Target, an OmpR/PhoB-type domain-containing protein from Alphaproteobacteria (possibly one domain of it): MLQRTAFFLLGVLLERPTRVYSREQLLDRVWGHDSYVEERTVDVHIRRLRKELNGNDSQNLIRTVRGGGYSLDENT

Starting nanobody: QVQLQESGGGLVQPGGSLRLSCAASGDTSSISLVGWYRQSPGKQRELVATISSLGTTAHVYSVKGRFTISRENAKNAWYLQMNSLKPEDTGVYYCHALIRNSPDSWGQGTQVTVSS

Predicted starting complex, target first:
Amino acid sequence: MLQRTAFFLLGVLLERPTRVYSREQLLDRVWGHDSYVEERTVDVHIRRLRKELNGNDSQNLIRTVRGGGYSLDENT
Amino acid sequence: QVQLQESGGGLVQPGGSLRLSCAASGDTSSISLVGWYRQSPGKQRELVATISSLGTTAHVYSVKGRFTISRENAKNAWYLQMNSLKPEDTGVYYCHALIRNSPDSWGQGTQVTVSS
Repeated sequence: MLQRTAFFLLGVLLERPTRVYSREQLLDRVWGHDSYVEERTVDVHIRRLRKELNGNDSQNLIRTVRGGGYSLDENT
Repeated sequence: QVQLQESGGGLVQPGGSLRLSCAASGDTSSISLVGWYRQSPGKQRELVATISSLGTTAHVYSVKGRFTISRENAKNAWYLQMNSLKPEDTGVYYCHALIRNSPDSWGQGTQVTVSS
């Protein structure tokens, strides 16, 4: 079961499918500008979201972009 | 609070169609994200399709082109149109809503069985 924060993260990615969101952008959108949450927390929630979204599927809905962040996969 | 009730499940032959409905009661204006999930016996619950409050959708690869998530204009109901059903689509289908300032809401599920 996904936690509430992971669902918010999914909602942000859905606003602009295929747009790459930096970890900072995701942190700001999901936890807010004044949060003391570190950027690596984004990676933890992305990992959780991938586990729930993919199940046993070999396709990933969320793409990691080296140096850039995360986006929904174009093939969704 | 928001409460969800799924309906429309049933037994259908391979290649058939079903339309699932998710009816919401309560403060539905606070719903920001809705999704359909399914759980097959012995497996984890998995996302099938999701729709944002802006109407943007995403479908997992295994159902793309066969299933379509949609929303009623009044924002009180969501649908999953399931076409070209396969035995592997068998499972319990759940509606999920992400709600501002409230815990997430899940329906009780509706059984979909695809069998010849």

The site centres on a target helix carrying Arg4, Phe7, Phe8, Leu10, Gly11, Leu14 and Glu15. At the start, the binder's Leu33 in CDR1 lies against target Leu10 and Gly11, CDR2 meets target Leu14 and Pro17, and CDR3 engages target Arg4, Phe7 and Phe8. The framework touches target Phe7 and Leu53. Numbering runs sequentially along each chain, not by an antibody scheme.

All structures are computed, and every effect on binding comes from a calculated interface score rather than an experiment. Replacements are always in the binder, and each variant is built on and compared with the incumbent, the best design so far.

Ala58Leu in CDR2 is predicted to be helpful and becomes the incumbent. Alanine only grazes target Leu14 and Thr76, whereas leucine packs against both and reaches target Leu72. The longer side chain probably fills a largely nonpolar space.

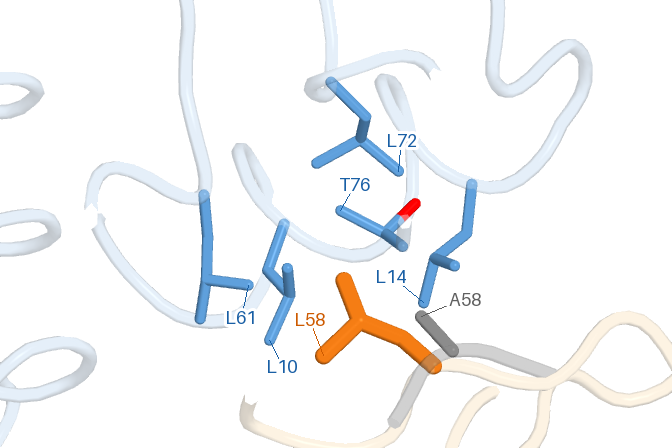
Ala58Leu beside target Leu14, Leu72 and Thr76, with the old side chain gray, the new one orange and target residues blue. In every panel, a dashed line is a polar contact in that particular model; the text goes by what most predictions agree on, which may be fewer bonds.

Thr56Glu in CDR2 with Asp104Asn in CDR3 is expected to hurt. Glutamate keeps threonine's contacts with target Leu14 and Pro17, while the salt bridge from position 104 to target Arg4 becomes a hydrogen bond. Either the lost charge pair or a new acid near target Glu15 could be responsible.

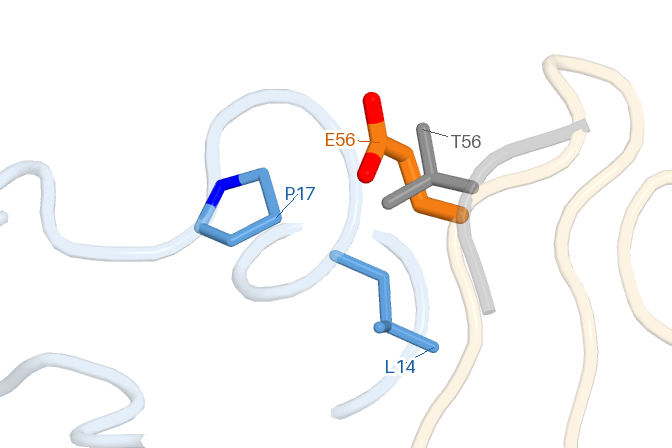
Thr56Glu beside target Leu14 and Pro17.

Ser52Ile in CDR2 is predicted to be harmless, with no real gain, so the incumbent stays. Serine has no steady contact; isoleucine rests on target Leu14 and Glu15, and the binder's Leu54 also meets that glutamate. The contacts do not explain why this added packing earns nothing.

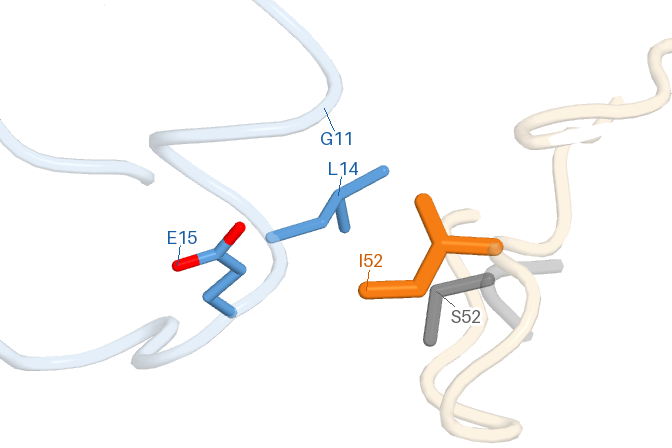
Ser52Ile beside target Gly11, Leu14 and Glu15.

The variant combining Ser32Leu in CDR1 with Thr56Asn is superior by the score, and both replacements carry forward. Leucine reaches target Phe8 from a previously unengaged position. Asparagine keeps the packing on target Leu14 and Pro17 and adds hydrogen bonds to the backbone of target Leu14 and Glu15, a natural role for an amide. Either may supply the gain, which comes although the binder's Leu58 loses its packing on target Leu14.

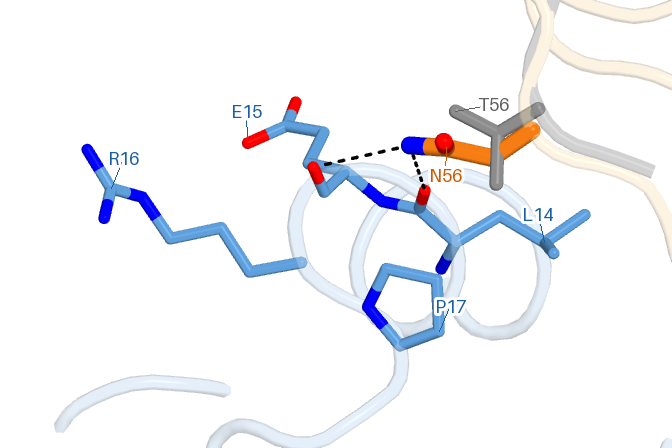
Thr56Asn beside target Leu14, Glu15 and Pro17.

Leu33Pro is predicted to be harmful. Proline still touches target Gly11 but gives up target Leu10, and new contacts from the binder's Ser52 and Asp104 do not compensate. Its ring may be too short to cover this stretch of helix, or may distort CDR1.

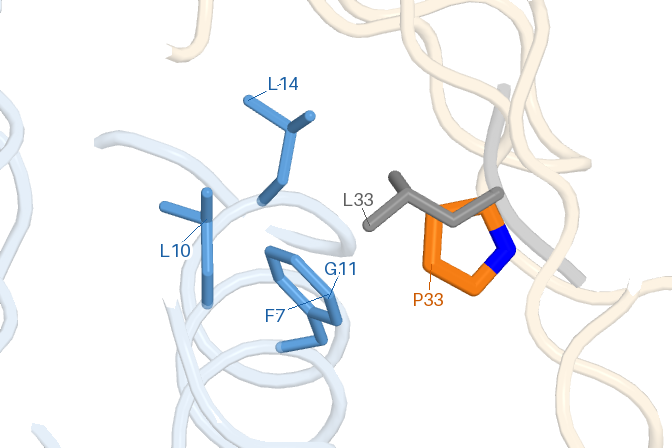
Leu33Pro beside target Phe7, Leu10 and Gly11.

Together, Asn56Asp, Thr57His and Ser102Trp are expected to hurt. Aspartate loses the hydrogen bonds to the backbone of target Leu14 and Glu15, plausibly because a carboxylate cannot donate them. Histidine in CDR2 is as peripheral as the threonine it replaces, and tryptophan in CDR3 merely keeps the backbone bond to target Arg4. Position 56 is the likeliest cause, though it is not isolated.

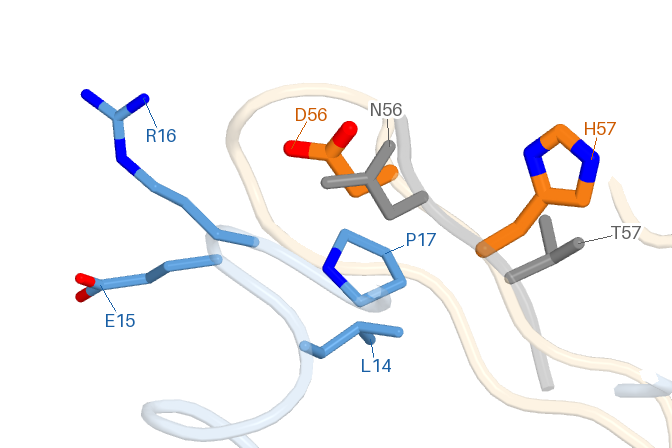
Asn56Asp and Thr57His beside target Leu14, Glu15 and Pro17.

Leu33Tyr is level with the incumbent by the score and is not kept. Tyrosine gives up target Leu10 but spreads over target Phe7, Phe8, Gly11 and Glu15, hydrogen-bonding to the last. Elsewhere, the binder gains packing on target Phe7 and Leu14 and loses it on target Gln59. An aromatic ring seems to fit here, with gains and losses cancelling.

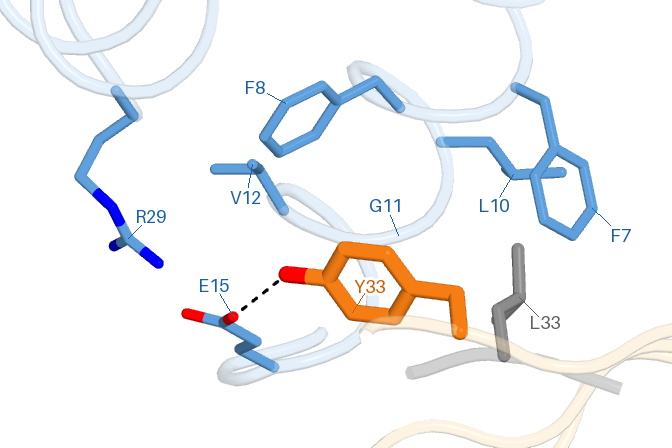
Leu33Tyr beside target Phe7, Phe8, Gly11 and Glu15.

A variant with Leu33Thr, Asn56Lys and Ile99Val is inferior by the score. Threonine loses target Leu10 and only brushes target Gly11. Lysine lies against target Leu14 and Pro17 without asparagine's hydrogen bonds, while valine in CDR3 preserves the backbone bond to target Arg4. The binder's Leu58 also trades target Leu72 for Leu61. Reduced packing and lost hydrogen bonds could both contribute.

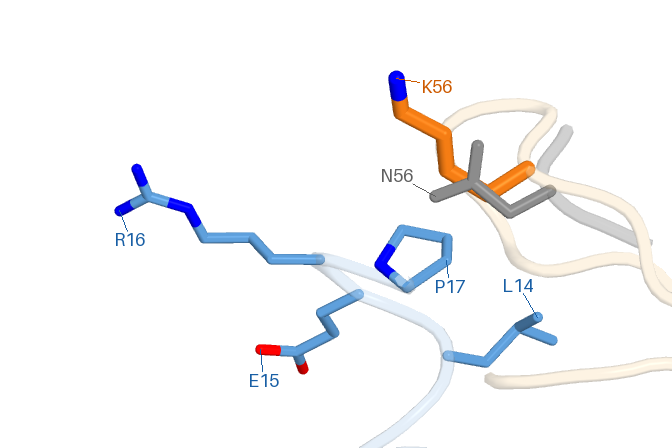
Asn56Lys beside target Leu14, Glu15 and Pro17.

Leu58Gly is predicted to be very harmful. Packing on target Leu72 and Thr76 disappears, leaving a faint touch on target Leu14, and a new contact between the binder's Val60 and target Leu53 is no substitute. Glycine presumably empties the space that leucine fills and may also loosen the backbone.

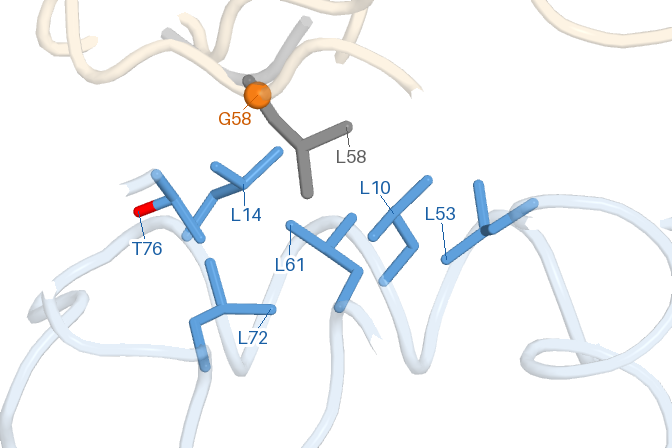
Leu58Gly beside target Leu14, Leu72 and Thr76.

Ser102Arg is predicted to be harmless but no improvement, and serine stays. Both residues bond to target Arg4 through their backbone, which probably explains why the side chain matters little.

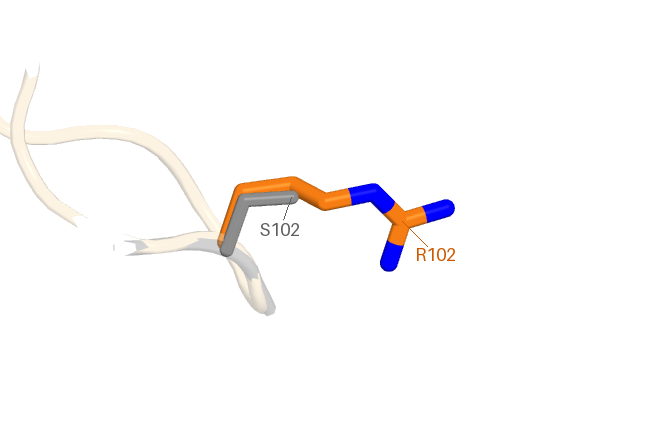
Ser102Arg, with no target residue close enough to be drawn.

Leu58Asn is expected to hurt. Asparagine touches target Leu14 but loses target Leu72 and Thr76. Other contacts rearrange too, with the binder's Leu32 leaving target Phe8 and its Tyr37 leaving target Phe7. Since asparagine is close to leucine in size, this space appears to need nonpolar character as well as bulk.

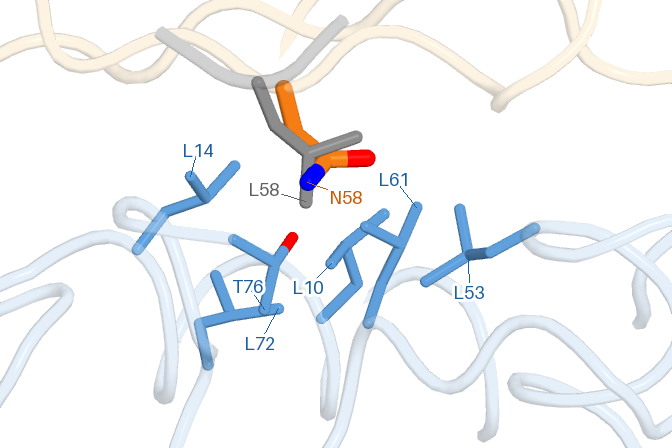
Leu58Asn beside target Leu14, Leu72 and Thr76.

Ser52Ile with the CDR3 replacements Ile99Pro and Pro103Leu is predicted to be helpful, and this variant becomes the incumbent. Isoleucine again packs on target Leu14 and Glu15, proline retains the backbone bond to target Arg4, and leucine only skims target Met1 and Arg4. The framework also engages further: the binder's Tyr37 packs on target Leu53, its Leu47 bonds to that residue backbone to backbone, and its Gln44 meets target Gly55. Some packing on target Leu10, Gly11 and Leu14 is lost. As Ser52Ile alone is neutral in an earlier background, the gain may depend on the combination, perhaps through a reshaped CDR3.

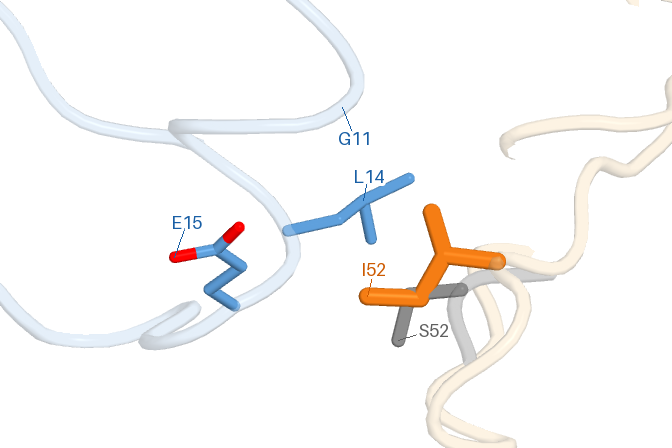
Ser52Ile beside target Gly11, Leu14 and Glu15.

Asn56Leu is expected to hurt badly. The model no longer places the binder reliably, so no new contacts can be read. Leucine is similar in size to asparagine but cannot form its side-chain hydrogen bonds to the backbone of target Leu14 and Glu15, suggesting that these help hold the pose.

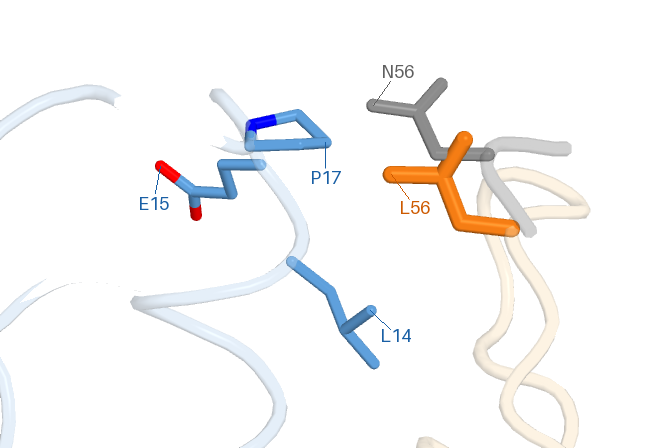
Asn56Leu beside target Leu14, Glu15 and Pro17.

Pairing Leu58Ile with Arg100Asp in CDR3 gives a variant far inferior by the score, with an uncertain pose. In the incumbent, Leu58 packs on target Leu14, Leu72 and Thr76, and Arg100 bonds through its backbone to target Arg4. Isoleucine's branch near the backbone may fit poorly, or the charge reversal may disturb CDR3; the two cannot be separated.

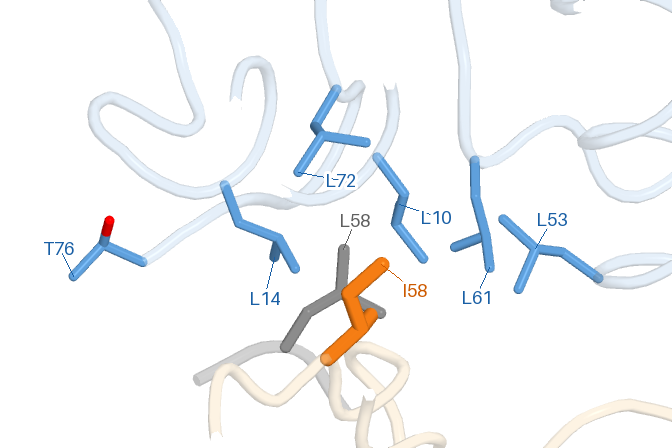
Leu58Ile beside target Leu14, Leu72 and Thr76.

Leu33Tyr, His96Trp and Asp104Phe are jointly predicted to be very harmful, and no dependable complex emerges. The incumbent's Leu33 and its CDR3 residue His96 both pack on target Phe7, which its Asp104 now only grazes. Three large rings may crowd that spot, although tyrosine alone is tolerated in an earlier background.

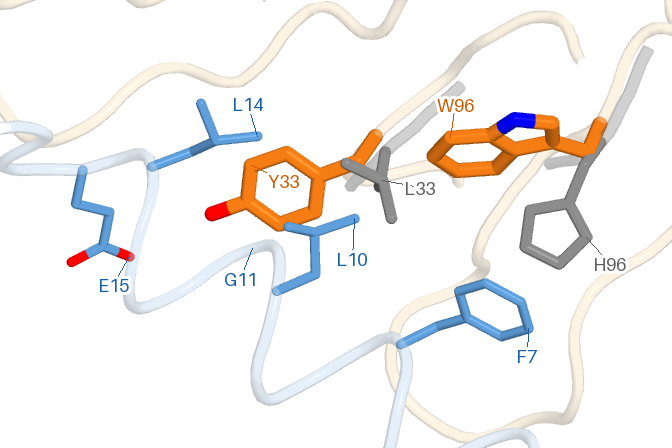
Leu33Tyr and His96Trp, laid onto the earlier design's pose, beside target Phe7, Leu10 and Gly11.

The combination of Leu33Arg, Leu54Pro and Asp104Tyr is expected to hurt severely, again leaving the binder's placement unresolved. It removes leucines that pack on target Phe7 and Glu15, respectively, and puts a ring where aspartate lightly touches target Gln3, Arg4 and Phe7. A charge against a nonpolar surface or a proline constraining CDR2 could be costly, but neither is tested alone.

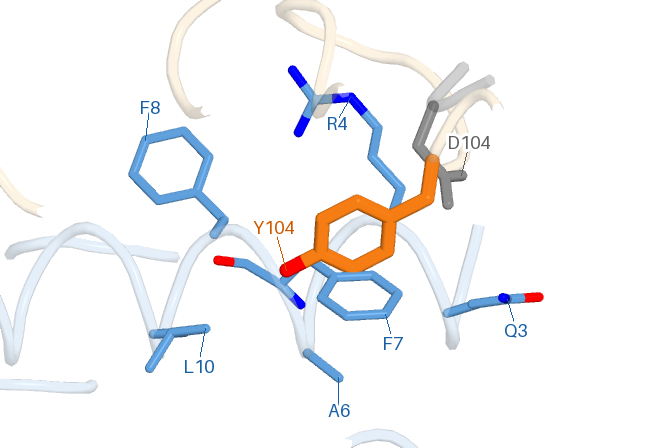
Asp104Tyr, laid onto the earlier design's pose, beside target Gln3, Arg4 and Phe7.

With Ile52Ser and Pro99Val, the variant is far inferior by the score. Serine gives up the packing on target Leu14 and Glu15, and valine loses the backbone bond to target Arg4. The pose shifts, and the binder's Tyr37, Gln44 and Leu47 lose their recently gained contacts with target Leu53 and Gly55. Valine keeps the Arg4 bond in an earlier variant, so the loss probably depends on context, with Ile52, Pro99 or both supporting the incumbent's pose.

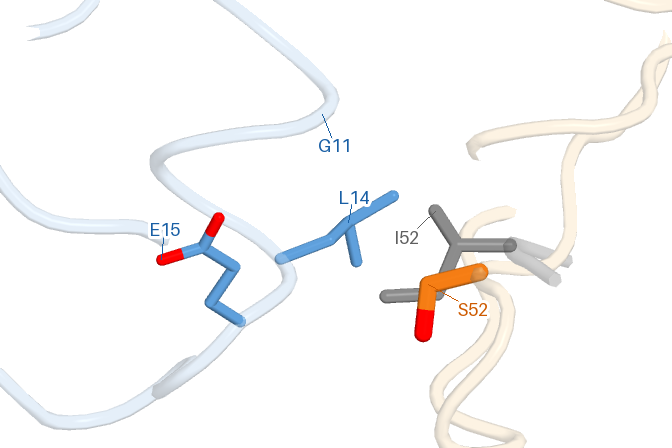
Ile52Ser beside target Gly11, Leu14 and Glu15.

The best design overall carries Ser32Leu, Ser52Ile, Thr56Asn, Ala58Leu, Ile99Pro and Pro103Leu. It is far superior to the start by the score, and its predicted interface is confident.

Final design: QVQLQESGGGLVQPGGSLRLSCAASGDTSSILLVGWYRQSPGKQRELVATIISLGNTLHVYSVKGRFTISRENAKNAWYLQMNSLKPEDTGVYYCHALPRNSLDSWGQGTQVTVSS

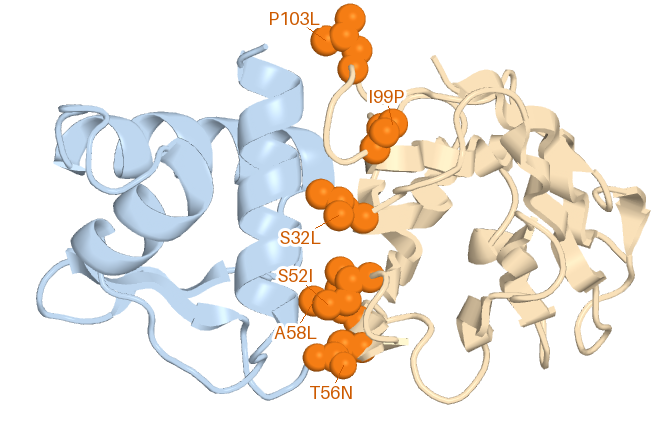
The whole final complex, with the target pale blue, the binder pale orange and side chains that differ from the start as orange spheres.

For this target, the predictions favor nonpolar packing along the helix, secured by hydrogen bonds involving backbone atoms. The clearest preferences are leucine at binder position 58, against target Leu14, Leu72 and Thr76, and asparagine at 56, bonding to the backbone of target Leu14 and Glu15. Target Phe7 and Phe8 are covered by the binder's Leu32, Leu33, His96, Leu98 and Trp106, with tyrosine also tolerated at 33 in one background. The binder's Ile52 and Pro99 are favored as part of a set with Leu103, in a pose that seats the framework on target Leu53 and Gly55. CDR3 holds target Arg4 through its backbone at 99, 100 and 102, where the last accepts serine or arginine.

The predictions disfavor a small or polar residue at 58, proline at 33, and leucine at 56. Charged residues at 56 and several aromatic rings added around target Phe7 are also best avoided, though that evidence comes only from combined replacements.